User: What surface does this minibinder cover on its target, the polyhydroxyalkanoic acid system protein from Bdellovibrionales?

Target: MPKLNFEMPAHLSADQAFTKIQTFLNSDNNFKKFDPKVSATFDQSNKSCQINGSQFKADLKIKPQDDKCSVAIEVDIPFALSLFKGKIKEEIEKAFKKVLT

Starting binder: SELERERRLRRAFMAEMRSGMRFFRRMRRALREMVRELEEREEGGEEDEEEIELMRSMIDLIDEILDAFPREYERLERIEAEEEQ

In silico complex, binder last:
């Protein structure tokens, strides 16, 4: 599967960012409406999350940086969506930028 | 054979496109409902407008995908039909 890799800085501690991301991803009504089989696994110790959907797989890892953090995001997308890779990345960035502020 | 491998790959790709079209049609429907709900609120604010804009941007991308996939799928169907002759 093609991969999207990018990293987003956040003006939040790693703990704060993890909580916000967990709250966002656990919003059951939104993601289950899109993909009933979506699931997420959270690892508090490693500040990481693995998301598995019917059309994608994603891995998030929060990296502490002094009193702030950076969020590394890796997404596997279907090959048929390869031509939309850049636009998909842009939409993911917009969504997480809102979550991390 | 090489021809048989090409047919299997094309059919797998077409199946992936069908699955993707179903997913994106569902997502677009859900996003449209969410936008409608926010627009019907009497106490909408700047945060609602930002969320609506984000969802509309996602809908625009989905529209691009759902415009491109059926055309490419139809092209591949024609190749399938020609090879079966």
């Amino acid at each position: 599967m093609p991969k999207l890799n990018f990293e987003m800085p956040a003006h939040l501690s790693a703990d704060q960012a993890f909580t916000k991301i967990q709250t966002f991803l656990n919003s059951d009504n939104n993601f289950k409406k899109f993909d009933p089989k979506v699931s997420a696994t959270f690892d508090q110790s490693n500040k990481s999350c693995q998301i598995n959907g019917s059309q994608f797989k994603a891995d998030l890892k929060i990296k502490p940086q002094d009193d702030k953090c950076s969020v590394a995001i890796e997404v596997d997308i279907p090959f048929a969506l390869s031509l939309f890779k850049g636009k998909i990345k842009e939409e993911i960035e917009k969504a997480f930028k809102k979550v991390l502020t | 054979s090489e021809l048989e491998r090409e047919r299997r790959l094309r059919r797998a790709f077409m199946a992936e496109m069908r699955s993707g079209m179903r997913f994106f049609r569902r997502m677009r429907r859900a996003l449209r409902e969410m936008v409608r709900e926010l627009e019907e609120r009497e106490e909408g604010g700047e945060e609602d407008e930002e969320e609506i804009e984000l969802m509309r941007s996602m809908i625009d991308l989905i529209d691009e995908i759902l415009d491109a996939f059926p055309r490419e799928y139809e092209r591949l169907e024609r190749i399938e039909a020609e090879e079966e002759q």

Expert: Its first helix lies across target F34, Q55 and the P78–L81 loop. Its second follows the target's helical stretch from F84 to K98, which mixes nonpolar and charged side chains. All structures and binding changes here come from computation, with no measurement to confirm them.

User: Each step is compared with the reference, the best design so far. What do binder mutations R26W and S57H do?

Expert: Computed binding goes down sharply. In the reference, R26 rests against target K33, F34 and P36, while S57 hydrogen-bonds to target E91 and K94. The variant has no reliable pose, so any crowding by the new rings is conjecture.

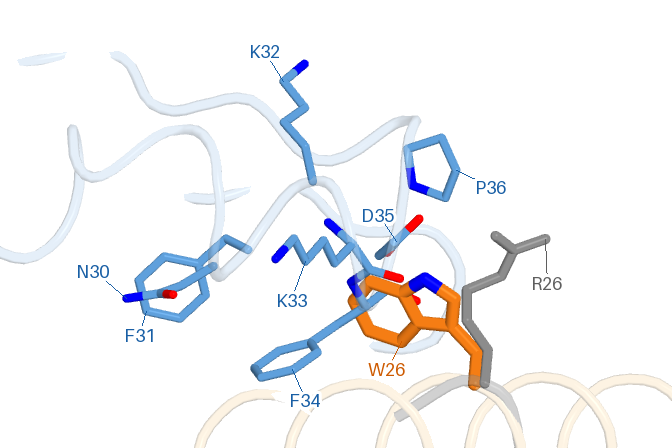
R26W overlaid on the earlier pose near target K33, F34 and P36, with the old side chain gray, the new one orange and the target blue. These views use one predicted model apiece and draw its polar contacts as dashes; some don't hold up in repeat predictions, and the text doesn't count them.

User: What about F13W, R26Y, L61D and I65V?

Expert: Predicted affinity decreases greatly, and the binder's placement becomes uncertain. F13 normally touches target F79 and A80, L61 meets target K87, I88 and E91, and I65 covers target L81 and F84. Charging L61 and shortening I65 could weaken nonpolar packing, though the new aromatics may also contribute.

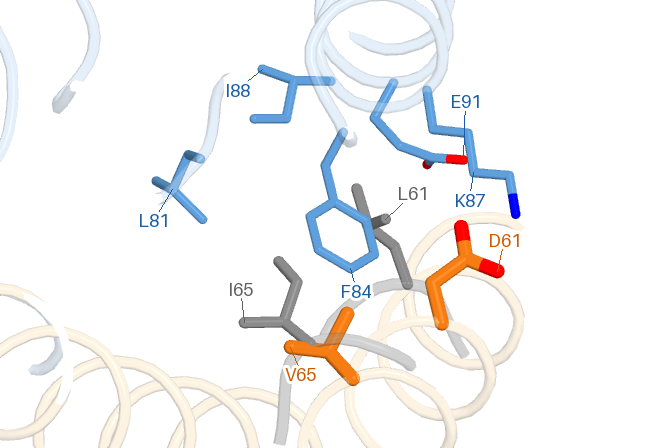
L61D and I65V overlaid on the earlier pose near target L81, F84, K87, I88 and E91.

User: And F13L, R26N, E51D and M58I?

Expert: Predicted affinity stays about level, so the reference stands. L13 keeps target A80 but loses F79, and N26 gives up the arginine's contacts. Meanwhile D51 forms a salt bridge with target K98, and I58 settles against target E91. Gains may offset losses.

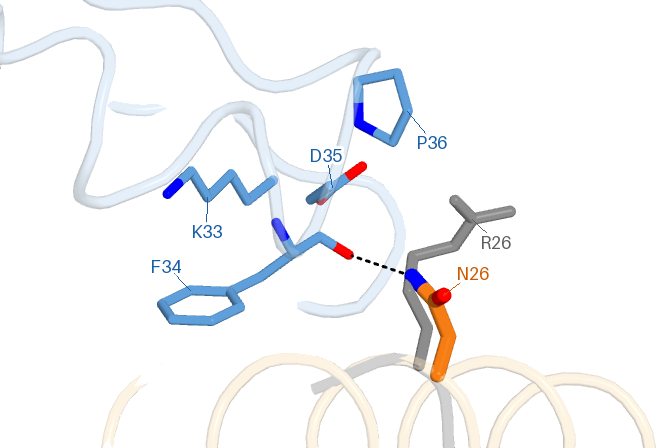
R26N beside target K33, F34, D35 and P36.

User: Suppose R26N and M58I come with R25K and E49R?

Expert: This variant is predicted to bind more weakly. N26 again loses its contacts and I58 meets target E91, while binder positions 25 and 49 make no lasting contact before or after. The absence of the D51 salt bridge might matter, but it is not isolated.

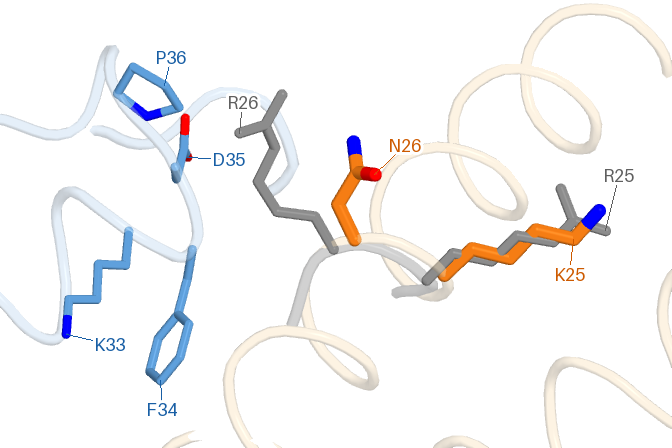
R26N and R25K with target K33, F34, D35 and P36.

User: How do S19N, F23I, L31E and M58I fare?

Expert: The modelled interface deteriorates badly. N19 loses serine's hydrogen bond to target Q55, I23 keeps Q55 but loses target D35, and I58 only grazes target E91. E31 puts a carboxylate where leucine lay against target F34, probably a poor match for that ring.

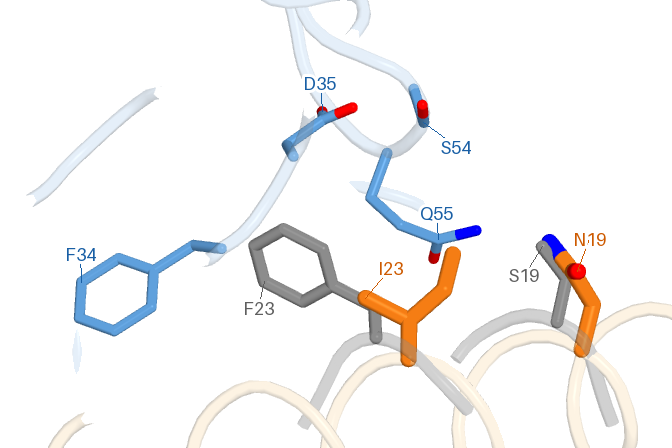
F23I and S19N near target F34, D35, S54 and Q55.

User: What follows from F23V, E51S, E64M and F69G?

Expert: Computed binding drops steeply, with no dependable pose. The mutations remove the binder rings lying against target D35 and Q55 and against A80 and L81. They also remove E64's salt bridge to target K87 and the acid near target K98. Any of these losses could contribute.

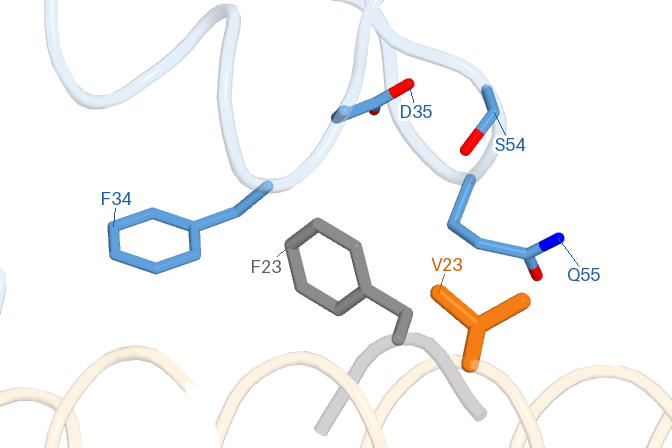
F23V near target F34, D35, S54 and Q55.

User: And the step with F13M, G20S, E64Y and A68E?

Expert: Predicted affinity decreases. M13 retains target F79 and A80, and S20 gains a hydrogen bond to target Q55. However, Y64 trades the salt bridge for packing on target F84 and K87, and E68 brings charge against that same F84. Binder F69 gains target F84 as I65 loses target L81. The added contacts apparently fail to compensate.

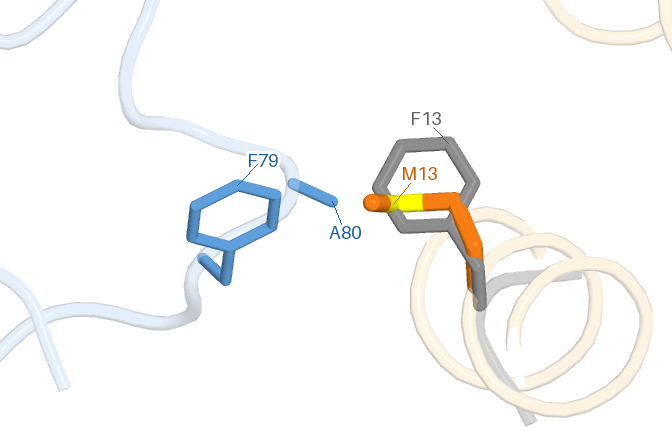
F13M beside target F79 and A80.

User: What happens with S19R and M58H?

Expert: The modelled interface improves, and both mutations enter the reference. Methionine only brushed target E91 and A95, whereas H58 lies against E91 and hydrogen-bonds to it, including through the backbone. Binder E51 also gains a salt bridge to target K98. R19 loses the hydrogen bond to target Q55, so histidine is the likelier contributor, though it is not tested alone.

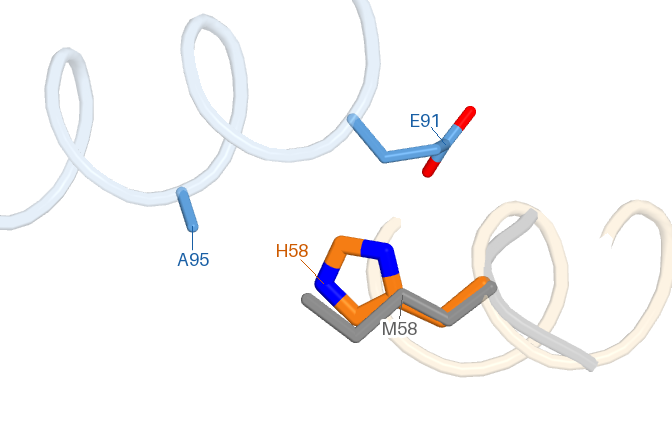
M58H beside target E91 and A95.

User: What do E16M and E64N do to that reference?

Expert: Computed binding goes far down, leaving no trustworthy pose. E16 had hydrogen-bonded to the backbone of target F79 and A80, which methionine's side chain cannot do in the same way. Neutral N64 cannot form the salt bridge to target K87. Both helices probably lose a polar anchor.

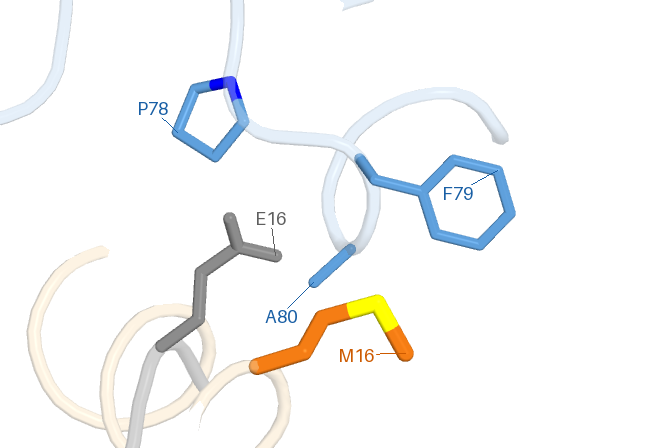
E16M near target P78, F79 and A80.

User: How about E16P, F23I, E51A and L54R?

Expert: The binder is predicted to bind much more weakly, and its position is unresolved. Proline may distort the first helix, I23 removes the ring at target D35 and Q55, and A51 cannot pair with target K98. L54 had nestled against target K94 and A95, where arginine could meet repulsion.

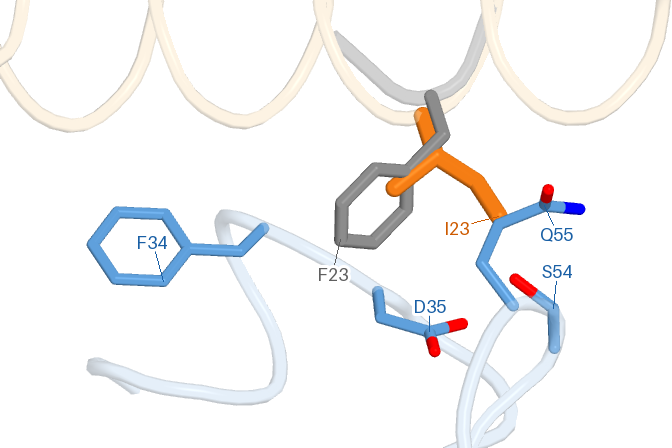
F23I overlaid on the earlier pose near target F34, D35, S54 and Q55.

User: And L54Q with E64M?

Expert: Predicted affinity falls heavily, and no clear pose emerges. Glutamine makes the contact with target K94 and A95 more polar, while methionine removes the charge facing target K87. Their effects cannot be separated.

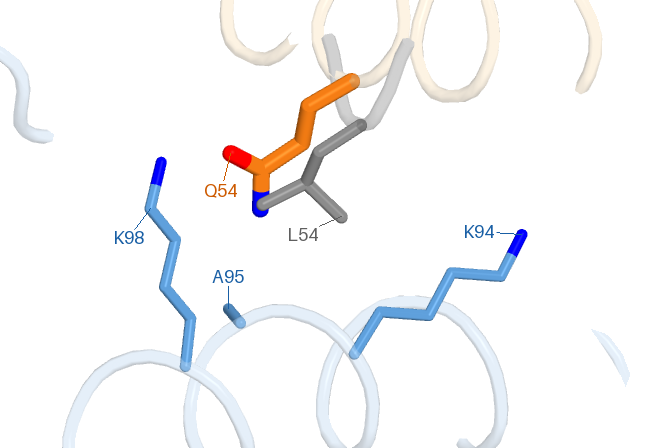
L54Q near target K94, A95 and K98.

User: What comes of R26Y, L31I, S57A and E64S?

Expert: The modelled interface deteriorates severely, with no settled placement. Reference R26 hydrogen-bonds to the backbone of target K33, and L31 touches target F34. Both sites change shape, while A57 and S64 remove groups that bonded to target E91, K94 and K87.

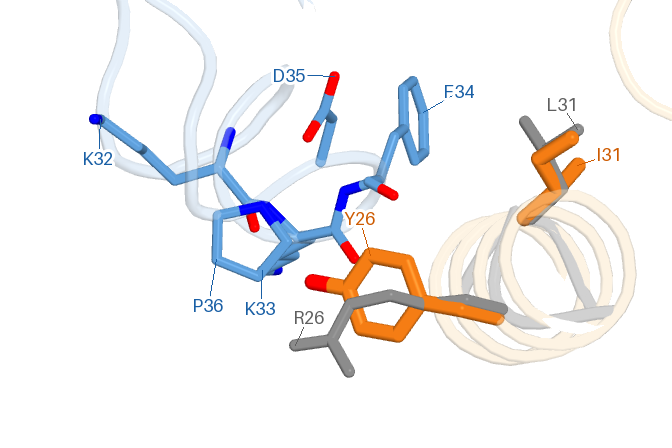
R26Y and L31I overlaid on the earlier pose near target K33, F34 and P36.

User: What about M34L, H58G, E64H and F69Y?

Expert: Computed binding is far lower, and the pose is uncertain. Glycine removes the ring at target E91 and may loosen the helix, while H64 drops the acid facing target K87. The subtler mutations alter side chains touching target F34, A80 and L81, with unknown effect.

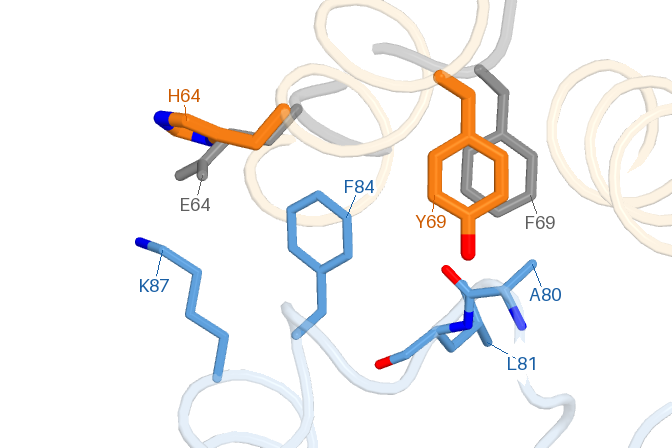
F69Y and E64H near target A80, L81, F84 and K87.

User: And E6R, M17I, G20L and F69L?

Expert: This design is predicted to bind more tightly and becomes the reference, keeping all four mutations. Glycine scarcely reached target Q55, but L20 fits against target Q55, P78 and L81. L69 loses target L81 and only skims A80, and binder E16 stops packing against that alanine. Position 6 stays clear of the target, and position 17 remains marginal. Leucine filling space at position 20 is a plausible explanation, though not isolated.

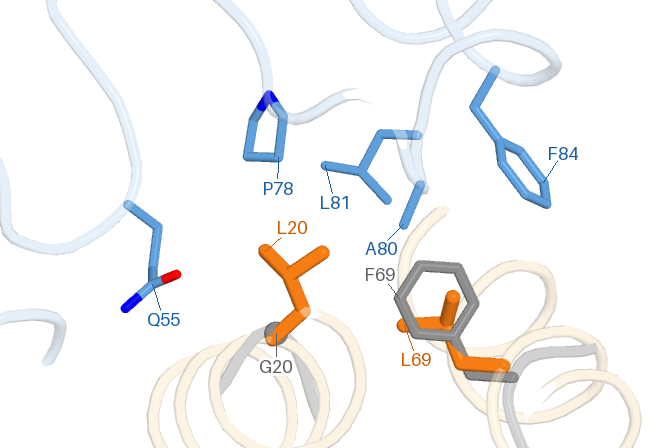
G20L and F69L near target Q55, P78, A80, L81 and F84.

User: How do R19Y, E50P, H58L and L61D perform?

Expert: Predicted affinity decreases markedly. Y19 gains packing on target Q55, but binder F23 loses target Q55 and F56, and R26 loses target P36. L58 touches target E91 without hydrogen bonds. D61 forms a salt bridge to target K87, yet abandons I88 and sits near the like-charged E91. P50 loses a faint contact with target K98 and may disturb the helix.

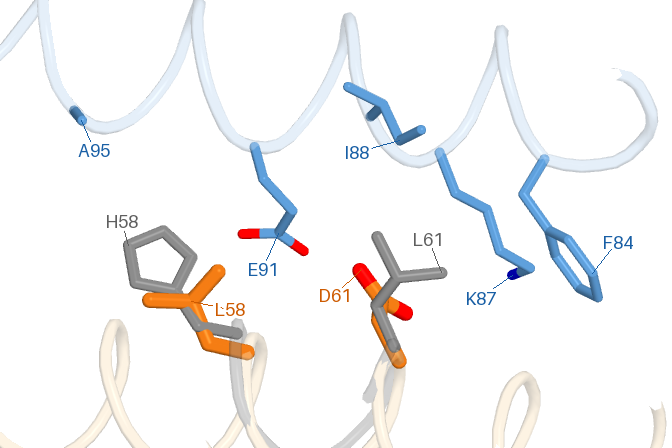
L61D and H58L near target K87, I88, E91 and A95.

User: And R26M, M34I, L61F and I65Y?

Expert: Computed binding goes down a long way, without a credible pose. The first two mutations alter contacts around target F34. The others put large rings where aliphatic side chains met target L81, F84 and I88, possibly overfilling that space.

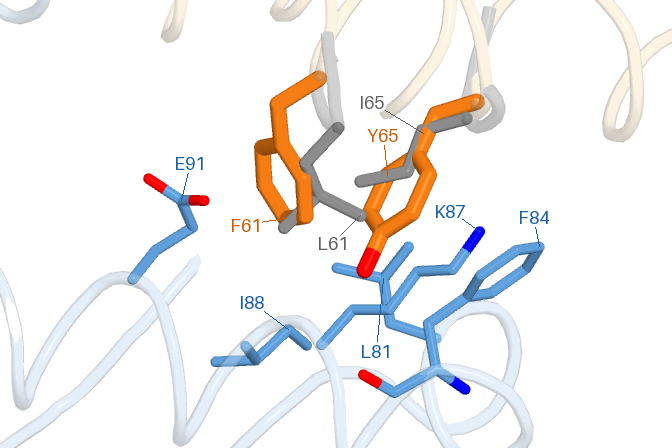
L61F and I65Y overlaid on the earlier pose near target L81, F84, K87, I88 and E91.

User: Which design comes out best, and what does this target want?

Expert: The best carries E6R, M17I, S19R, G20L, M58H and F69L, and has a confidently modelled interface.

Final binder: SELERRRRLRRAFMAEIRRLMRFFRRMRRALREMVRELEEREEGGEEDEEEIELMRSHIDLIDEILDALPREYERLERIEAEEEQ

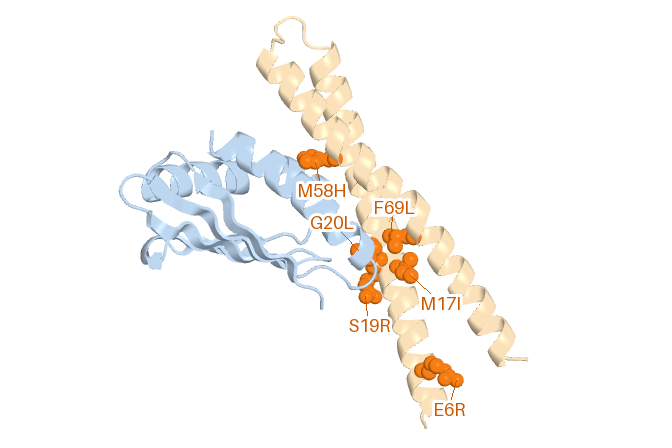
The final complex, with the target pale blue, the binder pale orange and side chains that differ from the start as orange spheres.

The predictions favor nonpolar cover for the target's exposed hydrophobic residues. Binder M27, A30, L31 and M34 surround target F34. Binder F13, L20, F24, I65 and A68 cover the target's P78–L81 loop and F84. They also favor an aromatic at binder position 23 and leucines at 54 and 61.

Polar partners complete the modelled fit: binder E16 for the target's A80 backbone, S57 and H58 for target E91, and acids at binder positions 64 and 51 for target K87 and K98. Every variant replacing E64 fares worse, though always alongside other mutations.

With that same caveat, the predictions argue against charge at binder positions 31, 54, 61 and 68, large rings at 26, 61 and 65, and proline within the helices.